# Side-chain swaps in a minibinder against a DUF3151 protein

The target was a DUF3151 domain-containing protein from Actinomycetes.

Target sequence: MLAEGALADDKTVTAYAYARTGYHRGLDQLRRHGWKGFGPVPYSHQPNRGFLRCVAALARAAAAIGETDEYGRCLDLLDDCDPAARPALGL

Starting minibinder: SEALRALEEALEALAEKFEDGKMGDREVLEHMFDFLLRIADGSLRMPIPLLRKLSRIPREHVDRGIIPGAPRIDPRAVARALRELAEEARRERQ

Backbone model:
Amino acid sequence: MLAEGALADDKTVTAYAYARTGYHRGLDQLRRHGWKGFGPVPYSHQPNRGFLRCVAALARAAAAIGETDEYGRCLDLLDDCDPAARPALGL
Amino acid sequence: SEALRALEEALEALAEKFEDGKMGDREVLEHMFDFLLRIADGSLRMPIPLLRKLSRIPREHVDRGIIPGAPRIDPRAVARALRELAEEARRERQ
């Protein structure tokens, strides 16, 4: 029982760690291509989808570890990037 | 436990990298993400309450904007926060 609970927590921890890393690297990539940290990042533009999927994954992982403030900030970021992104990513 | 001891030691080693205050923002973040990858691949185990605290450290020591001229991370403040987390891991071991 306790060992199984630890394994479930490890998967949640793993998901958060990967999502956070992907988010940061996606931000770097956007900034190298001229994004100033705000303004549209359209989901319809295929190269943006990897970044937007990482933000969605981070939102889900943040919720899973109880970081509700981070969850809300991720949703706000998705809305700022493209209002269509949350519905498209199931958030 | 052995896992919490390893976590304590890894957190202290990470904090040591930032202590002289000279590291730039990008390099600080890359070290933090390398540490997260050790958690992701199972090399380090981190209880969720400690992970929540770890997740806040970069955000608490970065100004609020991601605008051009983004604020500088304070590596010494990050180091102090990591050492506090290492102490918490030590307390949980006992």

Everything said here about structures and binding comes from computational prediction, and none of it was measured.

## Helices 2 and 3 against the target's helical face

The first candidate was L36S+R59Y. In the starting design, Leu36 on binder helix 2 lay against the target's Ala17 and Arg20. Arg59 on helix 3 formed salt bridges with target Glu67 and Glu70, close to the like charges of Arg20 and Arg73. Predicted binding was reduced, so the starting design remained the parent, the running best on which swaps were made. The candidate could not be placed reliably on the target. Lost nonpolar packing, lost charge pairing or both may have been responsible.

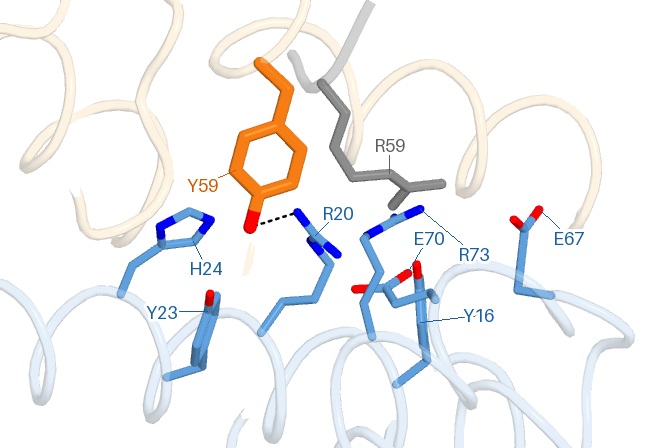
R59Y near target Arg20, Glu67, Glu70 and Arg73, with the old side chain in gray, the new one in orange and target residues in blue. These views use one predicted model apiece and draw its polar contacts as dashes; the text goes by what most predictions agree on, which may be fewer bonds.

L36W changed only the leucine that touched target Ala17 and Arg20. Computed binding went up sharply, and this candidate became the parent. Trp36 kept those neighbors and also reached target Tyr16. Binder Ala40 gained contact with target Ala17, and binder Ser55 a backbone hydrogen bond with target Arg20, although binder Leu37 left target Tyr18. The broad indole ring probably covered this surface more fully than leucine could.

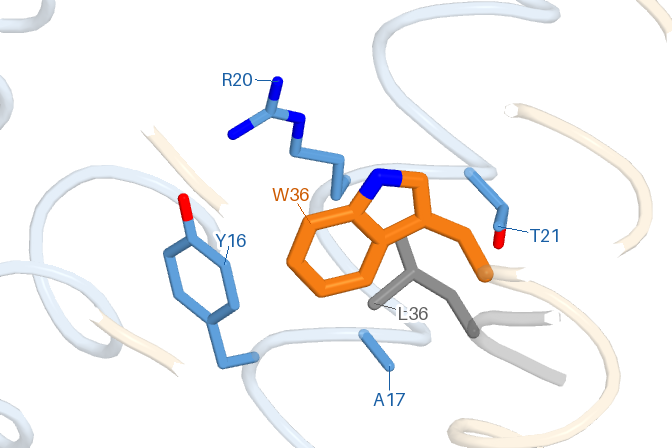
L36W beside target Tyr16, Ala17, Arg20 and Thr21.

G42N+L51E altered a loop glycine that grazed target Thr14 and a helix 3 leucine seated among target Val13, Tyr16 and Ile65. The pair was predicted to be severely damaging and was dropped. No dependable complex emerged. Burying a carboxylate among nonpolar groups is costly, which suggests one cause, but the loop may also have needed glycine's flexibility.

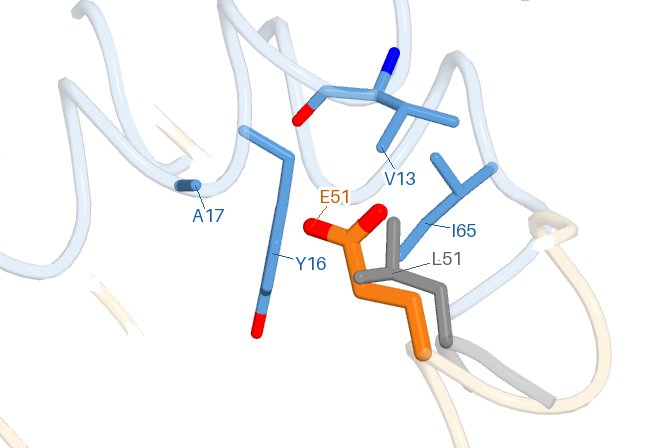
L51E laid onto the parent's pose, with target Val13, Tyr16, Ala17 and Ile65.

Next came S55L+I66A. Binder Ser55 touched target Tyr16 and shared a backbone hydrogen bond with Arg20, while Ile66, in the loop after helix 3, rested on target Leu27. The candidate greatly underperformed the parent in silico, and its position on the target was uncertain. Leucine may have crowded a space suited to serine, or alanine may have left the loop with too little to pack.

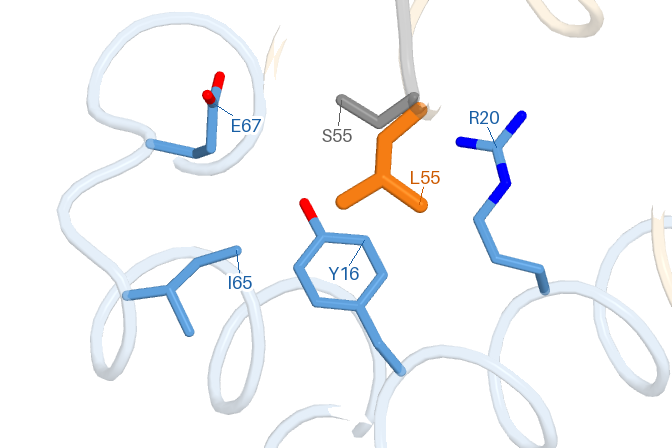
S55L among target Tyr16, Arg20, Ile65 and Glu67.

## The binder's loops

R45K+I67G changed two loop residues. Arg45 formed a salt bridge with target Asp10, and Ile67 had no lasting partner on the target. Predicted binding was improved, and both swaps were carried forward. Lys45 held no stable contact, Gly67 only brushed target Lys36, and the hydrogen bond between binder Ser55 and target Arg20 disappeared. These contacts did not explain the gain.

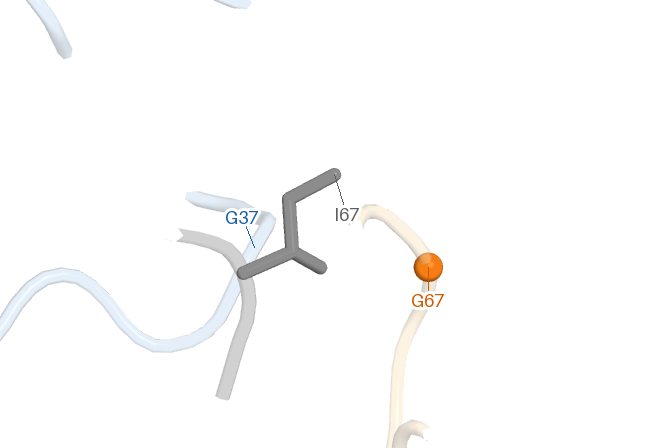
I67G near target Gly37, with the old binder laid onto the new pose.

I66L replaced the loop isoleucine on target Leu27 with its isomer. Computed binding went down, so isoleucine stayed. Leu66 merely skimmed target Asp28 and Arg31. Binder Lys45 found a salt bridge with target Asp10, but binder Pro58 left target Arg20, and binder Asp63 lost its hydrogen bond to target His24. Since the isomers are similarly hydrophobic, the position of the branch probably mattered for seating the loop.

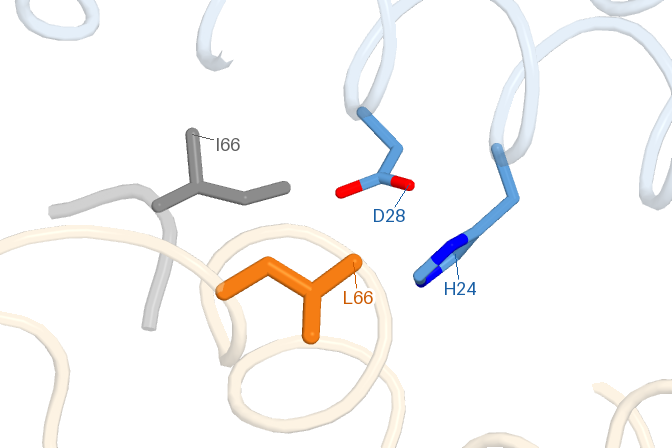
I66L near target His24 and Asp28, with the old binder laid onto the new pose.

## Helix 2 and the charged flanks

A40M lengthened a helix 2 alanine that lay against target Ala17 and Tyr18 and shared a backbone hydrogen bond with Thr14. This swap alone was predicted to be highly damaging and was not kept. No reliable bound arrangement was found. The helices probably approached so closely here that a methyl group fitted where methionine could not.

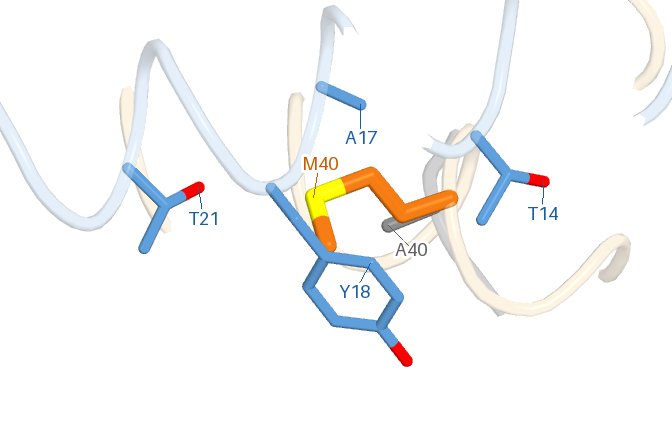
A40M laid onto the parent's pose, with target Thr14, Ala17, Tyr18 and Thr21.

R56E+R59M replaced two helix 3 arginines that paired with target Glu67; Arg59 also leaned on target Glu70, near Arg73. Predicted binding was greatly reduced, and the parent stood. Glu56 faced the like charge of target Glu67, Met59 found no regular partner, and the binder shifted. Its Pro58 and Asp63 lost their contacts with target Arg20, and its Phe33 moved from target Thr21 to His24. The acidic patch likely favored positive charge, though neither swap was isolated.

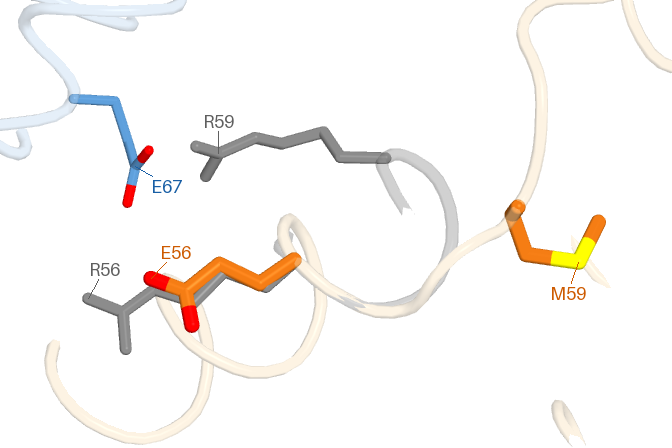
R56E+R59M beside target Glu67, with the old binder laid onto the new pose.

R26Y+W36Y acted on helix 2, where Arg26 paired with target Asp28 near Arg32, and Trp36 covered target Tyr16, Ala17 and Arg20. This candidate underperformed in silico and was set aside. Tyr26 hydrogen-bonded to target Arg31, while Tyr36 kept tryptophan's neighbors and added a hydrogen bond to target Arg20. However, the Asp28 salt bridge was gone, binder Pro58 left target Arg20, and binder Arg59 left target Glu67 and Glu70. The new interactions apparently did not repay those losses.

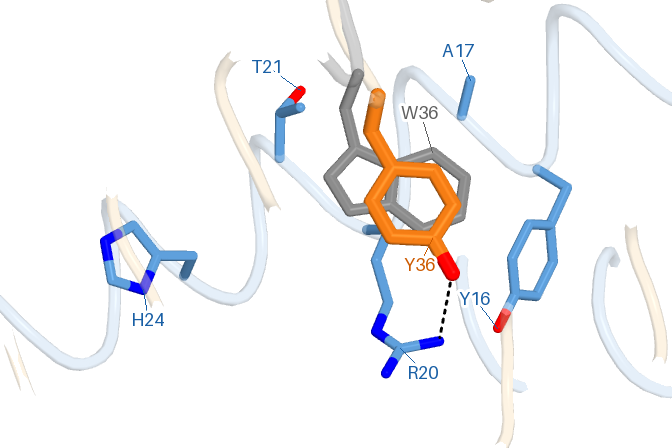
W36Y with target Tyr16, Ala17, Arg20, Thr21 and His24.

G65S added a small polar side chain at the end of helix 3, where glycine had no persistent target contact. Predicted binding was essentially unchanged, and the parent was retained. Ser65 also stayed clear of the target, which probably explains why it mattered so little.

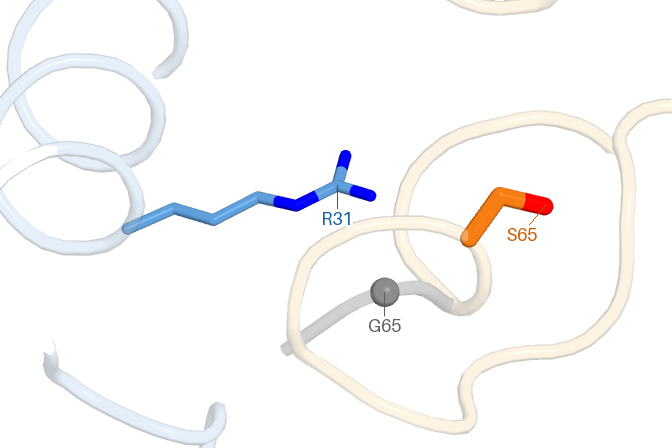
G65S with target Arg31.

F33N+K45R replaced a helix 2 phenylalanine lying on target Thr21 and Arg25, and restored arginine at a loop position where lysine had no stable partner. The combination was predicted to be advantageous and became the parent. Asn33 still touched target Thr21 and hydrogen-bonded to His24, against which binder Leu29 now packed. Arg45 did not recover its earlier salt bridge. A compact amide may have suited this polar stretch better than a phenyl ring, but the swaps were not tested separately.

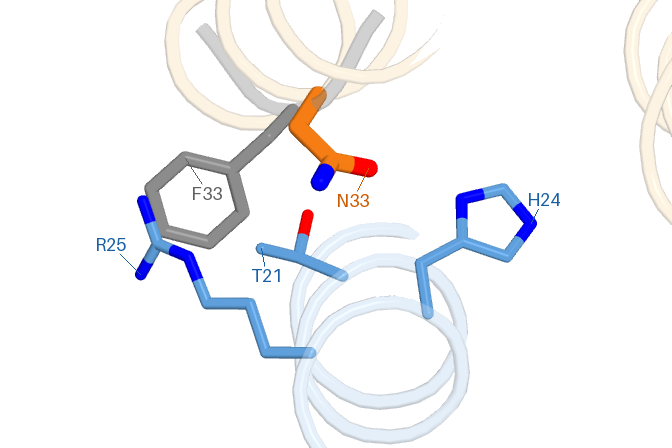
F33N beside target Thr21, His24 and Arg25.

## Around the target's Val13 and Tyr16

A40I+S55L enlarged two small binder residues: Ala40, against target Thr14 and Tyr18, and Ser55, against target Tyr16. Computed binding went down steeply, and neither swap was kept. The candidate had no trustworthy placement. Crowding was a plausible cause, consistent with A40M, while the contribution of Leu55 remained unresolved because it again came with another swap.

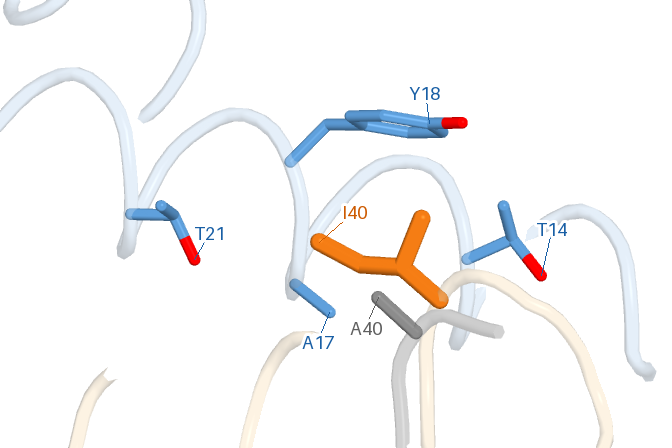
A40I among target Thr14, Ala17, Tyr18 and Thr21.

In I39Y+I48A, the helix 2 isoleucine had touched target Ala17, and the helix 3 isoleucine had nestled among target Thr12, Val13 and Ile65. The candidate underperformed by a wide margin in silico and was discarded. Tyr39 scarcely reached target Val13. The binder slid, with its Ala48 and Met46 making backbone-to-backbone hydrogen bonds to target Ala6 and Ala8, respectively. Binder Leu51 left target Tyr16, and binder Pro68 left target Arg31. Adding bulk at one site while removing it at the other probably disturbed the nonpolar fit.

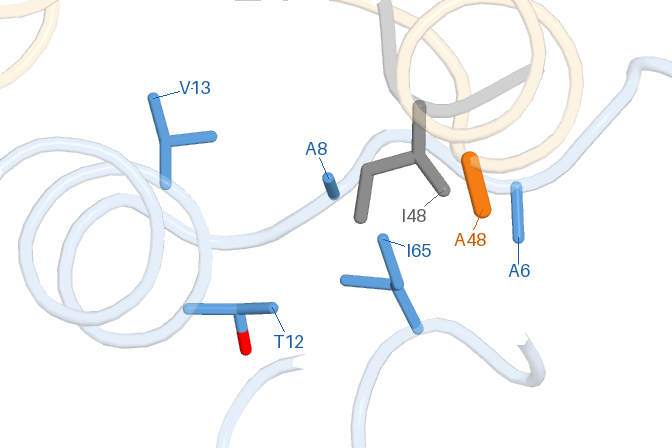
I48A with target Ala6, Ala8, Thr12, Val13 and Ile65.

## The polar rim

N33S+I66F shortened the asparagine that touched target Thr21 and hydrogen-bonded to His24, and enlarged the loop isoleucine on target His24 and Leu27. Predicted binding was reduced, leaving the parent in place. Ser33 made only glancing contacts, and Phe66 packed against target Leu27 alone. Binder Ala40 lost its hydrogen bond with target Thr14, and binder Pro68 came off target Arg31. Serine may have been too short to bond to the histidine, and the ring may have fitted the loop site poorly.

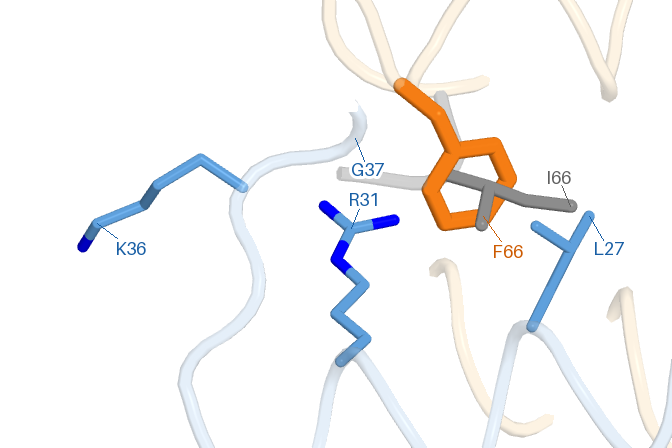
I66F near target Leu27, Arg31, Lys36 and Gly37, with the old binder laid onto the new pose.

R26L+R56M put nonpolar side chains in place of the arginines paired with target Asp28 and Glu67, respectively. The swaps were predicted to be strongly damaging and were dropped. Neither new residue kept contact with the target, and binder Ile66 and Pro68 lost their packing on target Leu27 and Arg31. The salt bridges may have helped orient the binder from separate edges of the interface, although their individual shares were unknown.

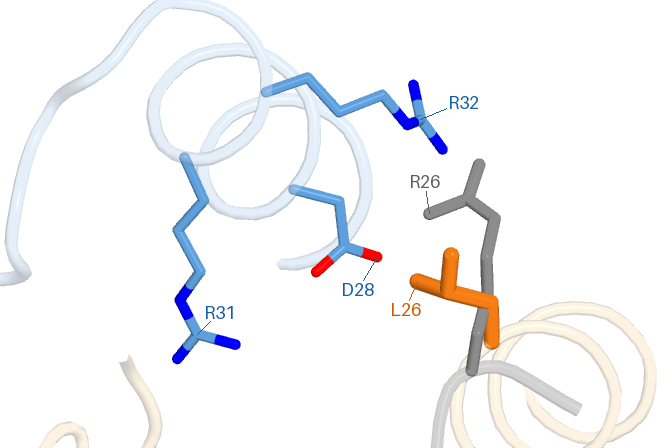
R26L near target Asp28, Arg31 and Arg32.

R52K exchanged a helix 3 arginine that lay along target Ile65 and Glu67 and hydrogen-bonded to the Ile65 backbone. The swap was predicted to be tolerated, though it was not adopted. Lys52 kept the packing without the hydrogen bond, and binder Arg59 gained a salt bridge with target Glu70 while nearing the like charge of Arg20. A long, positive side chain appeared to be sufficient here.

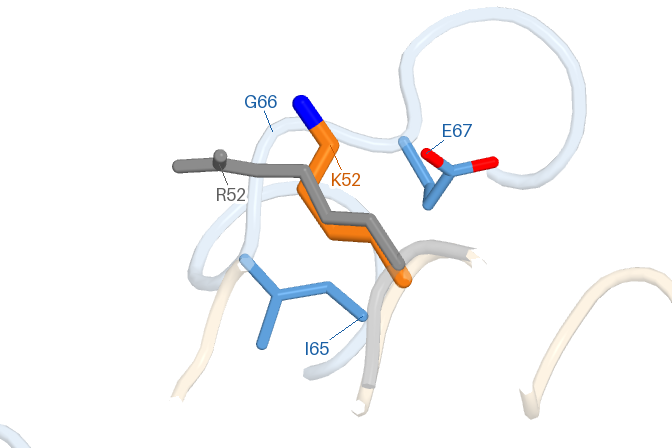
R52K beside target Ile65, Gly66 and Glu67.

## Packing on the target's Tyr16 and Tyr18

A40T+L51M changed the alanine next to target Thr14 and Tyr18, together with the leucine on target Val13, Tyr16 and Ile65. Computed binding fell far below that of the parent, which was retained. No convincing complex was obtained. Threonine's branched side chain may have been too large for position 40, in line with the other swaps there, but a cost from the flexible Met51 could not be excluded.

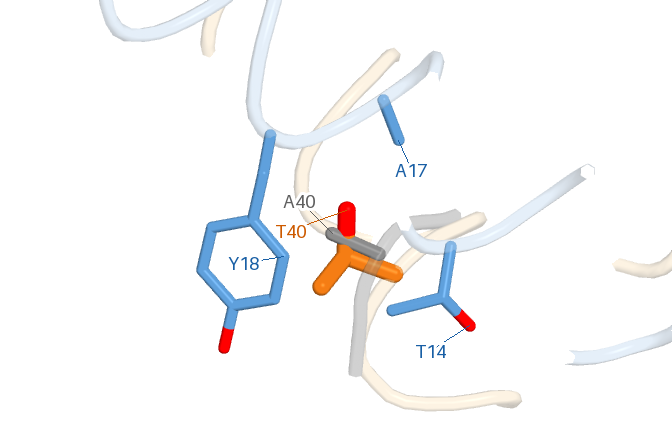
A40T with target Thr14, Ala17 and Tyr18.

L37S+P68E replaced a helix 2 leucine on target Tyr18 and Thr21 and a loop proline on target Arg31. Predicted binding was about the same, and the parent stayed. Ser37 only brushed target Thr21 and Arg25, as Glu68 did target Lys36. The binder shifted, losing the contacts of its Leu29 and Asn33 with target His24 and the hydrogen bond of its Ala40 with target Thr14. Meanwhile, binder Arg45, Pro47 and Arg52 picked up target Leu7, Ala6 and Gly66, respectively, which may have offset the losses.

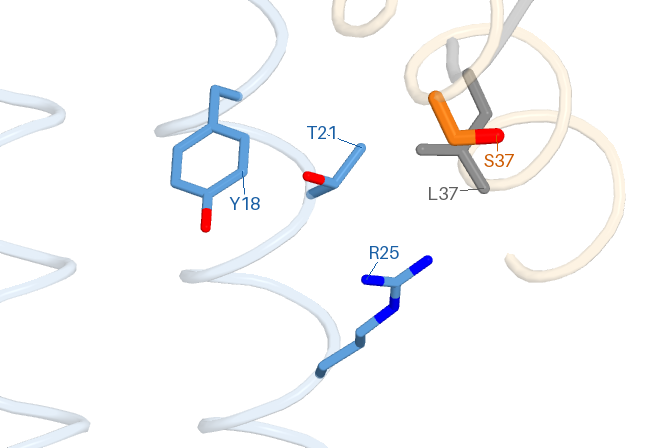
L37S beside target Tyr18, Thr21 and Arg25.

L51F introduced an aromatic ring where leucine met target Val13, Tyr16 and Ile65. Computed binding held roughly level, so leucine was kept. Phe51 touched the same residues, while binder Ile48 reached target Ala8 and binder Arg52 engaged target Gly66. The patch seemed able to accept a larger nonpolar group without rewarding it.

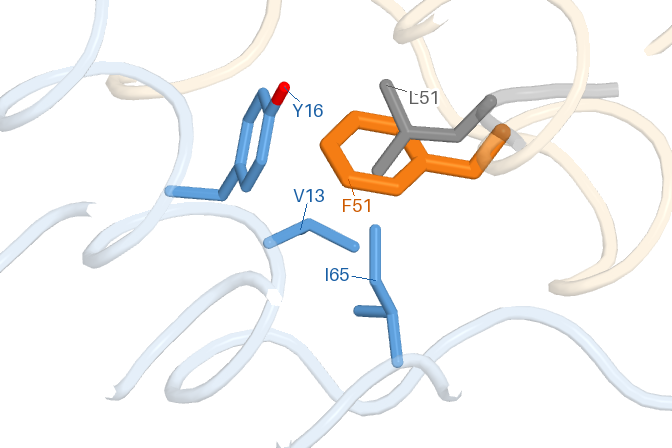
L51F among target Val13, Tyr16 and Ile65.

## The interface as a whole

The best design came from the F33N+K45R candidate. Because position 45 had returned to arginine, it differed from the start by F33N+L36W+I67G. It far outperformed the starting design in silico, and its interface was predicted with confidence.

Best design: SEALRALEEALEALAEKFEDGKMGDREVLEHMNDFWLRIADGSLRMPIPLLRKLSRIPREHVDRGIGPGAPRIDPRAVARALRELAEEARRERQ

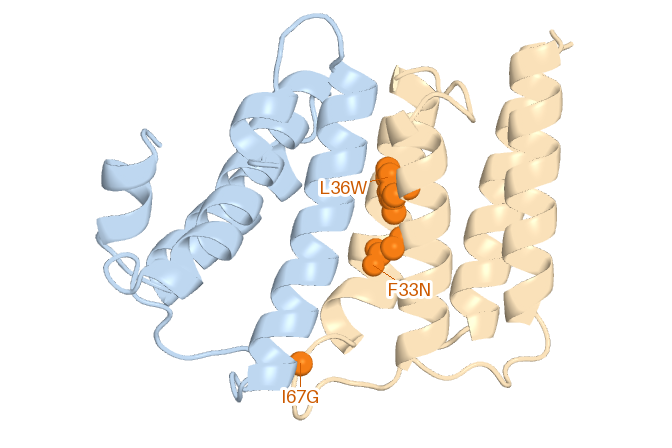
The whole final complex, with the target in pale blue, the binder in pale orange and the side chains that differ from the start as orange spheres.

The predictions favored a closely fitted nonpolar center. Tryptophan at binder position 36, spread over target Tyr16, Ala17 and Arg20, gave the clearest gain from a single swap. Binder Ile48 and Leu51 covered the patch around target Val13 and Ile65, with phenylalanine tolerated at 51, and binder Ile39 rested on target Ala17. Position 40 favored alanine, since every candidate with a larger residue there had much weaker predicted binding. Serine looked preferable to leucine at 55, though only from paired swaps.

Around that center, the predictions favored complementary polar groups: binder Arg26 opposite target Asp28, binder Arg56 and Arg59 at the target's Glu67 and Glu70 patch, and binder Asn33 and Asp63 within hydrogen-bonding reach of target His24. Position 52 accepted arginine or lysine, whereas loop position 66 preferred isoleucine even to leucine. The swaps tried at binder positions 37, 65 and 68 made little net difference.

The predictions argued against added bulk at position 40 and reshaping the side chain at 66. On the weaker evidence of paired swaps, they also argued against placing a charge at 51, trading away the isoleucines at 39 and 48, and neutralizing or reversing the positive charges that faced the target's acidic residues.